# Fitting a nanobody to a DUF2794 domain-containing protein

The site on this DUF2794 domain-containing protein from Brevundimonas posed a mixed chemical problem. Its helical part placed nonpolar side chains among charged ones, while a neighboring strand offered polar backbone groups. A binder had to cover the nonpolar surface without leaving buried polar groups unpaired.

Target sequence: MSLDTSPDRPLAGPVFFDRRELDLVLRVYGRMVAQGEWRDYSVAGHKDFAEFAVFRRSGDAPLYRIEKRPALQAKQGQWAVIGEGGQILRRGRDLAQALRVFDARKFNVVE

Starting nanobody (VHH): QVQLQESGGGLVQAGGSLRLSCAVSGITISEYLMYWYRQAPGKQRELVAIITSDGLPFYADSAKGRFTISRDNTKNTVYLQMDNLKPEDTAVYYCNAQRFLARYWGQGTQVTVSS

Modelled complex:
Amino acid sequence: MSLDTSPDRPLAGPVFFDRRELDLVLRVYGRMVAQGEWRDYSVAGHKDFAEFAVFRRSGDAPLYRIEKRPALQAKQGQWAVIGEGGQILRRGRDLAQALRVFDARKFNVVE
Amino acid sequence: QVQLQESGGGLVQAGGSLRLSCAVSGITISEYLMYWYRQAPGKQRELVAIITSDGLPFYADSAKGRFTISRDNTKNTVYLQMDNLKPEDTAVYYCNAQRFLARYWGQGTQVTVSS
């Protein structure tokens, strides 16, 4: 199990959200949970992207995914909000702007 | 071992106030979403309030304007200030901590509001 070789390699590890990015996403998440729209979330880092997935409840397929792909920043932007069917709802270079797709939606649940 | 211990419940007259506390051990709440839920007899448990890791609060409609959630990360404690209490607020109040899919629950504290 030891893969401990000298690690003088360039930084090419998994992509993650930094603290400021995660805080922005969690602010949206908290609002959506309070509105009854979302119940759980997961975070994962991958070689080329990071994702924050939100769920109606744990065990379901994600309702939305927020992706960070740094390689796309100079192009259409590193941030994407992806819907349940895999469709890109928003892409951009600024996370807060991409997250505003959730501000424009009405996610009220009538009880 | 993660432990959430609610306190501050009790009997109070309508219009009164109570402050609930949730003392947490085994985790550092600064990285967690913290919740208050309540469950009245014969009813399903319902969300009351959420506070994000960076301190932003959100409230259910039943709590808005009367309840205030707050956190003190130095004491590893979350609070629920409940003002202008009504008999409808009678319930067991539960604290909950979430990070990712992991959740931890307290055992609850009884709040009883008499008319």
């Amino acid at each position: 199990m030891s893969l401990d070789t000298s690690p003088d390699r360039p930084l090419a590890g998994p992509v993650f959200f930094d603290r400021r990015e995660l805080d922005l996403v969690l602010r949206v998440y908290g609002r959506m949970v309070a509105q009854g729209e979302w119940r759980d979330y997961s975070v994962a880092g991958h070689k080329d992207f990071a994702e924050f997935a939100v769920f109606r409840r744990s065990g379901d397929a994600p309702l939305y995914r927020i992706e960070k792909r740094p390689a796309l920043q100079a192009k259409q932007g590193q941030w994407a909000v992806i819907g349940e069917g895999g469709q890109i709802l928003r892409r951009g270079r600024d996370l807060a702007q991409a997250l505003r797709v959730f501000d424009a939606r009405k996610f009220n649940v009538v009880e | 071992q993660v432990q959430l211990q609610e306190s501050g419940g009790g009997l109070v007259q309508a219009g009164g106030s109570l402050r609930l506390s949730c003392a947490v051990s085994g985790i550092t709440i600064s990285e967690y979403l913290m919740y208050w839920y309540r469950q009245a007899p014969g009813k399903q448990r319902e969300l009351v309030a959420i506070i994000t890791s960076d301190g932003l609060p959100f409230y259910a409609d039943s709590a808005k304007g009367r309840f205030t959630i707050s956190r003190d990360n130095t004491k590893n404690t979350v609070y629920l200030q409940m003002d202008n209490l009504k008999p409808e607020d009678t319930a067991v109040y539960y604290c909950n901590a979430q990070r990712f899919l992991a959740r931890y629950w307290g055992q609850g504290t009884q709040v009883t509001v008499s008319s």

All structures were predicted, and each verdict on binding was computed from the modelled interface, not measured. Numbering runs sequentially along each chain rather than by an antibody scheme, and residues belong to the nanobody unless assigned to the target.

## 1. Leu33 to Phe and Ser53 to Gly

Once Leu33 to Phe and Ser53 to Gly were in the starting sequence, predicted affinity was lower. Leu33 in CDR1 had rested against target Leu26 and Tyr29, while Ser53 in CDR2 had grazed target Asp23. The new design could not be placed reliably, so the cause stayed uncertain, and the start remained the working design.

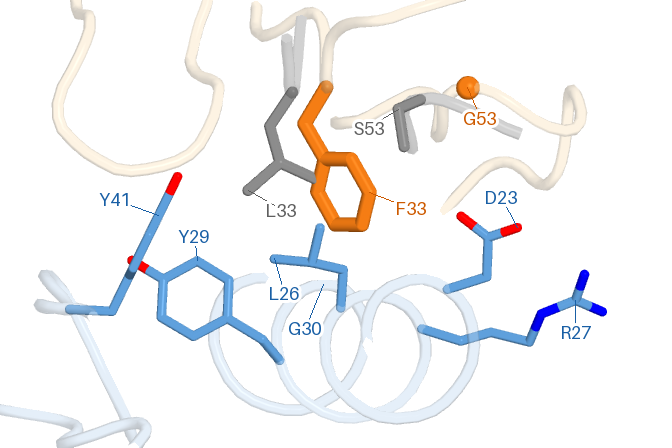
Leu33 to Phe and Ser53 to Gly, with old side chains gray, new ones orange, and target residues including Asp23, Leu26 and Tyr29 blue. Throughout, dashed lines are the polar contacts of just the one model drawn; only those that persist from model to model count as bonds in the text.

## 2. Asp54 to Ser and Phe100 to Tyr

Following Asp54 to Ser and Phe100 to Tyr, the modelled complex was less stable. Serine could not reproduce the salt bridge from CDR2's Asp54 to target Arg27, and tyrosine added a hydroxyl where CDR3's Phe100 had met target Val43. Without a dependable structure neither could be blamed, and the pair was dropped.

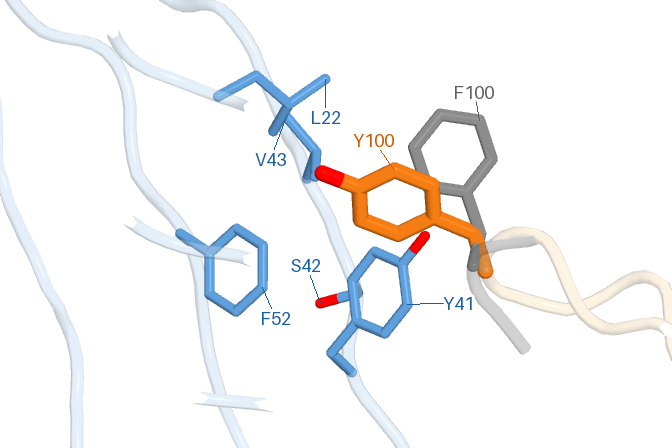
Phe100 to Tyr, overlaid on the earlier pose, near target Leu22, Tyr41 and Val43.

## 3. Tyr35 to Asn

Tyr35 to Asn seemed unfavorable to predicted binding and was not kept. This CDR1 ring had only brushed target Tyr29 and Val33, and the new arrangement was uncertain, so the contacts did not explain the loss.

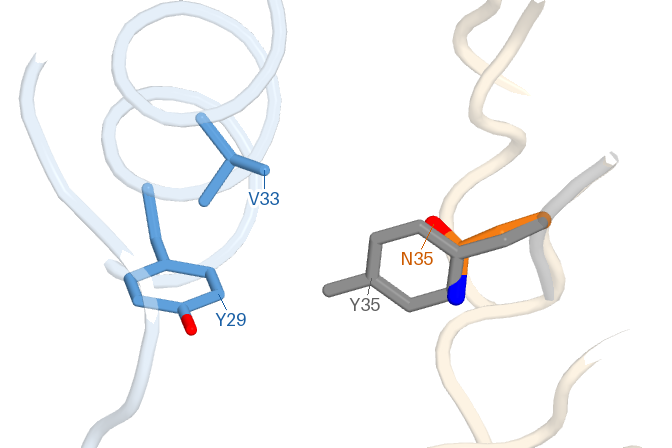
Tyr35 to Asn, overlaid on the earlier pose, beside target Tyr29 and Val33.

## 4. Phe100 to Tyr and Leu101 to Arg

For Phe100 to Tyr with Leu101 to Arg, the prediction in brief was better binding. Tyr100 kept the backbone hydrogen bond to target Tyr41 and leaned on target Leu22 instead of Val43. Position 101 moved its glancing contact from target Tyr41 to Ser42, and Arg103 lost its salt bridge to target Asp40. These exchanges showed no clear source for the gain. Both replacements entered the working design.

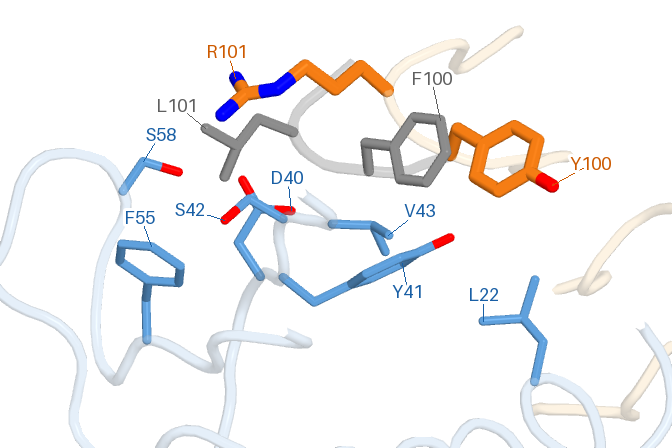
Phe100 to Tyr and Leu101 to Arg, with target Leu22 and Asp40 through Val43.

## 5. Ser53 to Phe and Tyr100 to Ser

Ser53 to Phe and Tyr100 to Ser produced a large favorable shift in computed binding, and both were carried forward. Phe53 lay against target Arg19 and Leu26, where serine had scarcely reached the surface. Ser100 gave up target Leu22 but kept the bond to target Tyr41 and added one to the backbone of target Val43. Elsewhere, Leu33, Asp54 and Gln98 gained contacts with target Tyr41, Asp23 and Asp40, respectively. Both helix packing and strand hydrogen bonding may have contributed.

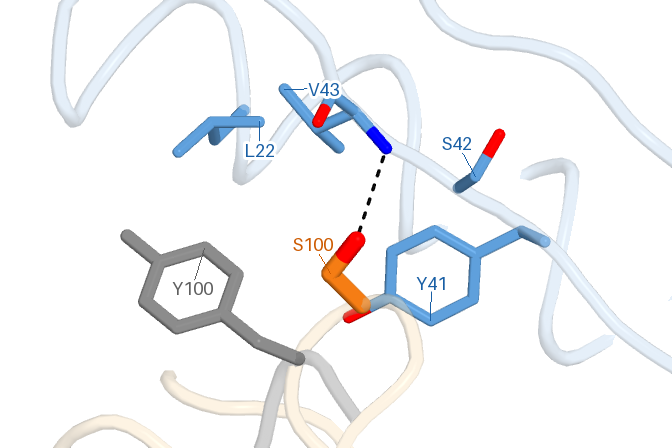
Tyr100 to Ser beside target Leu22, Tyr41, Ser42 and Val43.

## 6. Phe53 to Leu and Asp54 to Ser

With Phe53 to Leu and Asp54 to Ser in the sequence, expected affinity was about the same. Leu53 held target Leu26 but lost target Arg19, to which Ser30 gained a backbone hydrogen bond. Ser54 removed a negative charge beside target Asp23 and hydrogen-bonded to both that residue and target Arg27. Gains and losses may have cancelled, and the working design stood.

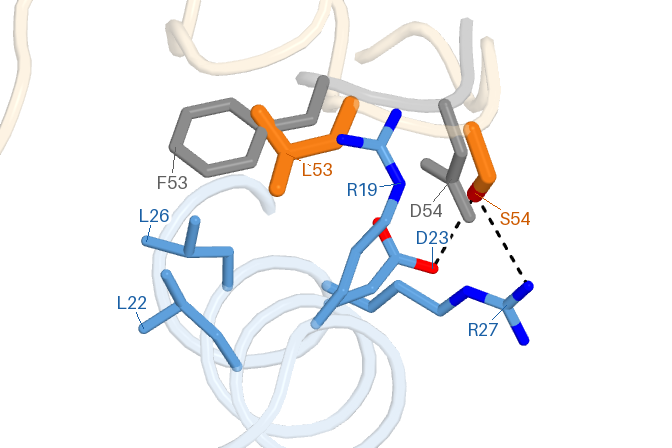
Phe53 to Leu and Asp54 to Ser near target Arg19, Asp23, Leu26 and Arg27.

## 7. Tyr35 to Trp and Leu56 to Glu

After Tyr35 to Trp and Leu56 to Glu, the complex was predicted to be far less stable, and neither was kept. Trp35 pressed more fully on target Tyr29 and Val33, and Glu56 in CDR2 lay along target Arg27 as leucine had, without a salt bridge. Ser30 gained a bond to target Arg19, but Arg103 lost its bond to the backbone of target Arg39. The larger ring may have displaced the nanobody, or the carboxylate may have been costly to strip of water.

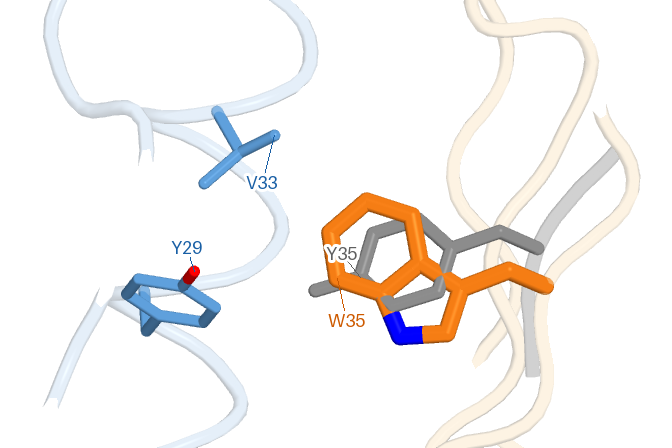
Tyr35 to Trp beside target Tyr29 and Val33.

## 8. Leu33 to Lys and Tyr59 to Gly

Leu33 to Lys with Tyr59 to Gly appeared highly unfavorable to modelled binding and was discarded. No trustworthy pose emerged. Leu33 had nestled among target Leu26, Tyr29 and Tyr41, probably a poor place for a charge. Tyr59 had only skimmed target Ala34, although glycine there might have loosened CDR2.

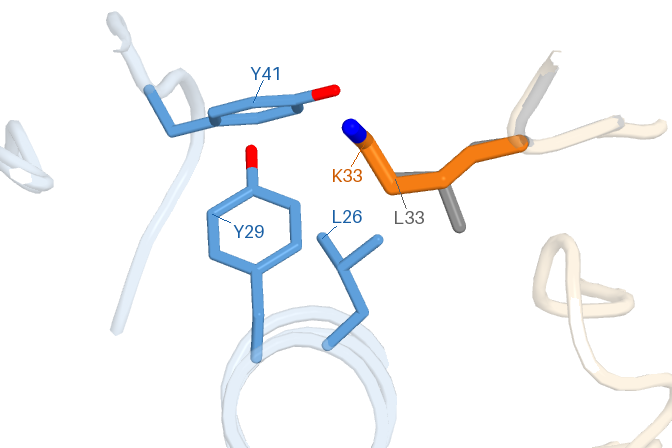
Leu33 to Lys, overlaid on the earlier pose, among target Leu26, Tyr29 and Tyr41.

## 9. Thr52 to Ser

The short prediction for Thr52 to Ser was much worse binding, so threonine stayed. Thr52 in CDR2 had lightly touched target Leu26 and Arg27. Serine made no lasting contact, and Asp54 ceased to rest on target Asp23. The missing methyl group had perhaps helped seat the loop on the helix.

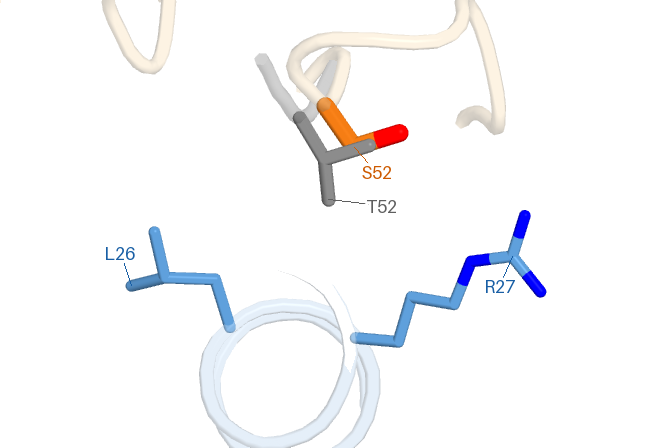
Thr52 to Ser near target Leu26 and Arg27.

## 10. Phe53 to Thr

Phe53 to Thr left computed binding roughly where it was and was not adopted. Threonine kept contact with target Leu26 and exchanged packing against target Arg19 for a hydrogen bond to target Asp23. An aromatic ring therefore seemed dispensable here.

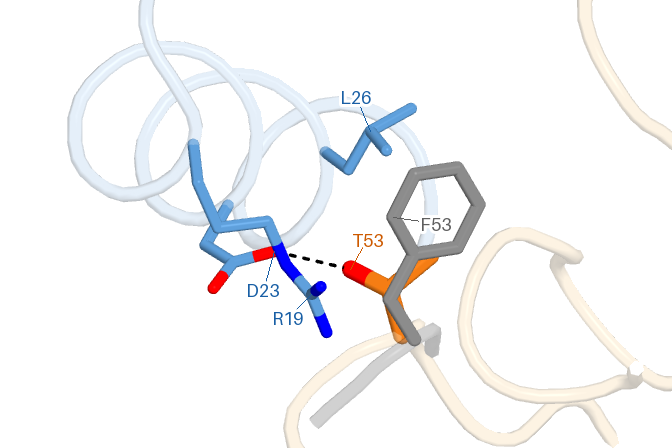
Phe53 to Thr with target Arg19, Asp23 and Leu26.

## 11. Ser100 to Phe

Once Ser100 to Phe restored the original residue, predicted affinity was far lower. The backbone bond to target Tyr41 survived, but nonpolar contact replaced the hydrogen bond to target Val43, and Leu33 lost touch with target Leu26. This isolated comparison suggested that a small hydroxyl side chain suited the strand better than a ring. Ser100 was retained.

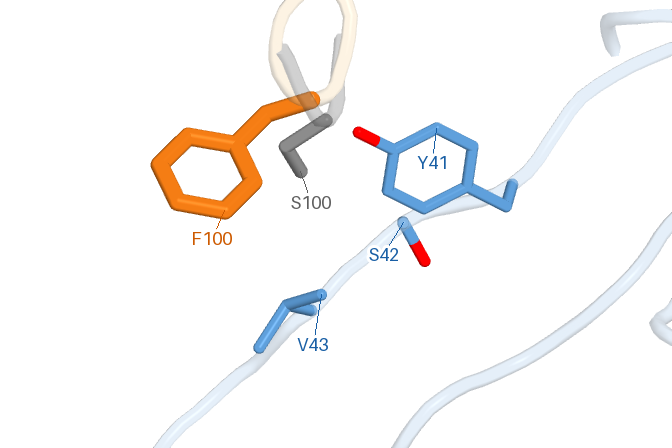
Ser100 to Phe beside target Tyr41, Ser42 and Val43.

## 12. Thr52 to Ser and Asp54 to Asn

Following Thr52 to Ser and Asp54 to Asn, the modelled complex was much less stable. Asn54 replaced like-charge proximity with a hydrogen bond to target Asp23, and Arg99 reached target Met1. However, Ser52 again lacked a steady partner, and Leu33 lost target Tyr41. Neutralizing position 54 did not rescue Ser52, and the pair was set aside.

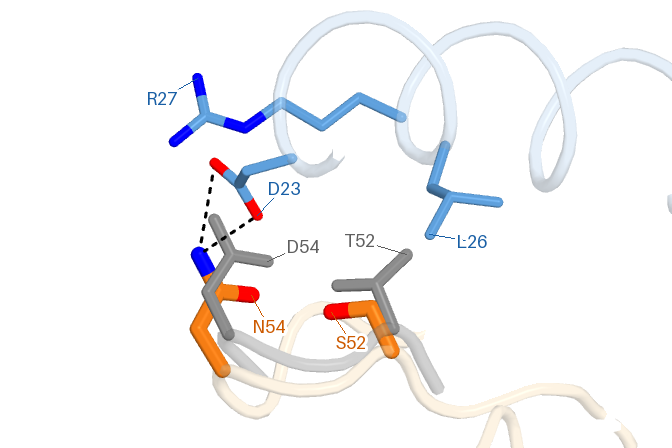
Thr52 to Ser and Asp54 to Asn near target Asp23, Leu26 and Arg27.

## 13. Leu56 to Glu and Arg101 to Tyr

Leu56 to Glu with Arg101 to Tyr seemed unfavorable to predicted binding, leaving the working design unchanged. The two positions still lay against target Arg27 and Ser42, respectively, and Ser30 gained a backbone bond to target Arg19, so the contacts offered no explanation. Glu56 had now appeared in two losing pairs, which cast suspicion on it without isolating its effect.

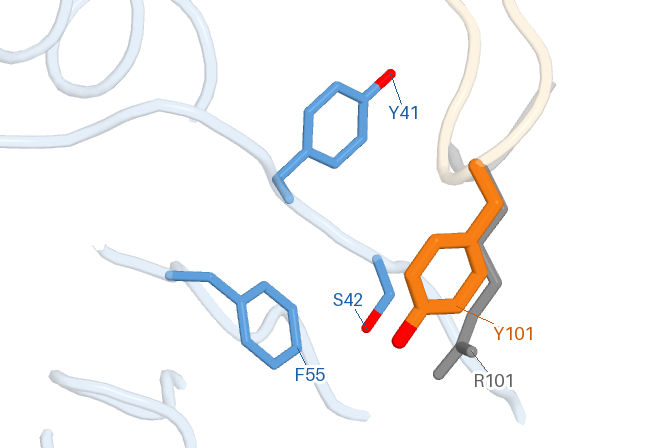
Arg101 to Tyr with target Tyr41, Ser42 and Phe55.

## 14. Thr52 to Val

For Thr52 to Val, the computed verdict was better binding, and valine joined the working design. Valine resembles threonine in shape but has a methyl in place of the hydroxyl. It turned a marginal touch on target Leu26 into packing, while Ser30 and Phe53 gained backbone hydrogen bonds to target Arg19. The order of valine over threonine over serine suggested a preference for branched, nonpolar bulk.

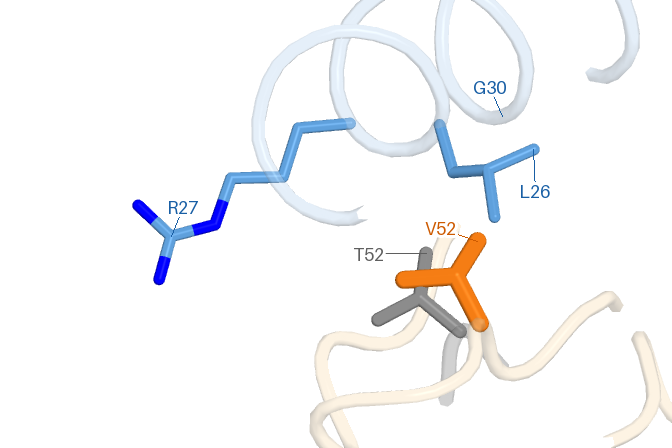
Thr52 to Val beside target Leu26, Arg27 and Gly30.

## 15. Gln98 to Phe and Arg99 to Leu

Gln98 to Phe and Arg99 to Leu, both in CDR3, shifted predicted binding sharply for the worse and were dropped. Phe98 touched target Asp40 and Tyr41 but could not supply glutamine's hydrogen bond to the aspartate. Position 99 still only grazed target Tyr41, and Arg103 lost its bond to target Arg39. Poorer polar pairing along the strand was a plausible cause.

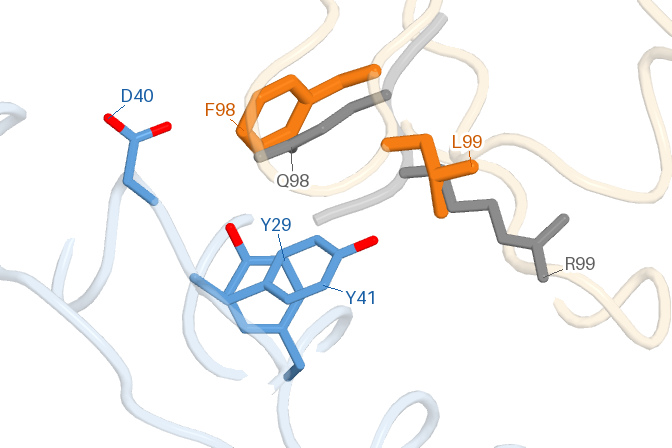
Gln98 to Phe and Arg99 to Leu near target Tyr29, Asp40 and Tyr41.

## 16. Leu56 to Pro and Phe58 to Glu

With Leu56 to Pro and Phe58 to Glu in CDR2, expected affinity was far lower, and neither was kept. Pro56 still met target Arg27, but Glu58 lost that contact, retaining target Gly30 and Arg31. The backbone bonds to target Arg19 disappeared, as did Asp54's packing against target Asp23. Proline may have distorted the loop, or glutamate may have covered the helix less well than a flat ring.

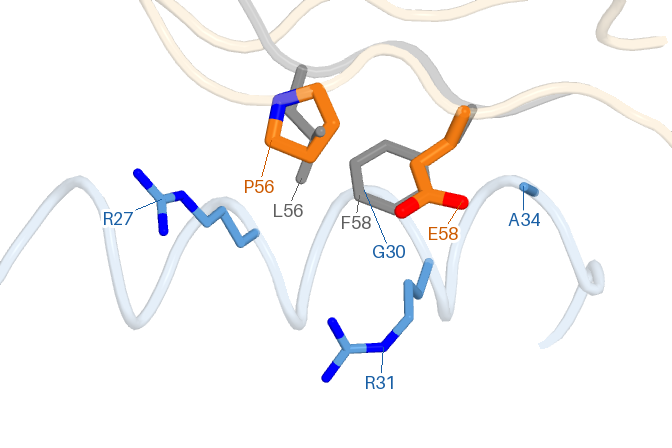
Leu56 to Pro and Phe58 to Glu with target Arg27, Gly30, Arg31 and Ala34.

## The resulting nanobody

Design 14 was the best overall, with predicted binding far better than the start. It carried Thr52 to Val, Ser53 to Phe, Phe100 to Ser and Leu101 to Arg.

Final sequence: QVQLQESGGGLVQAGGSLRLSCAVSGITISEYLMYWYRQAPGKQRELVAIIVFDGLPFYADSAKGRFTISRDNTKNTVYLQMDNLKPEDTAVYYCNAQRSRARYWGQGTQVTVSS

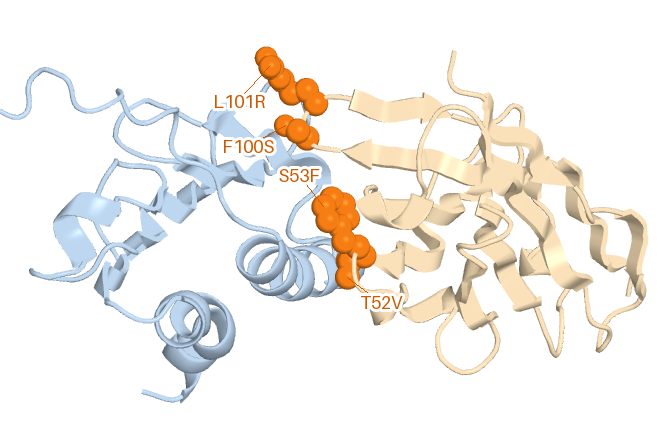
The whole final complex, with the target pale blue, the nanobody pale orange, and side chains that differ from the start as orange spheres.

## What this target wants from a binder

Over the helix, the predictions favored nonpolar cover. Leu33, Val52 and Phe53 gathered around target Leu26, although threonine served about equally at 53, as did leucine when paired with Ser54. Leu56 and Phe58 lay along target Arg27, while Ile50 and framework Leu47, neither of them varied, covered target Gly30, Val33 and Ala34. Asp54 was a compromise, paired with target Arg27 but close to target Asp23.

Along the strand, the predictions favored hydrogen bonding: a small Ser100 to target Tyr41 and Val43, Gln98 to target Asp40, and Arg103 to the backbone of target Arg39.

Single replacements argued against serine at 52, asparagine at 35 and phenylalanine at 100. Paired replacements argued, less certainly, against charges at 33, 56 and 58, proline at 56, and bulkier aromatic side chains at 33, 35 and 98.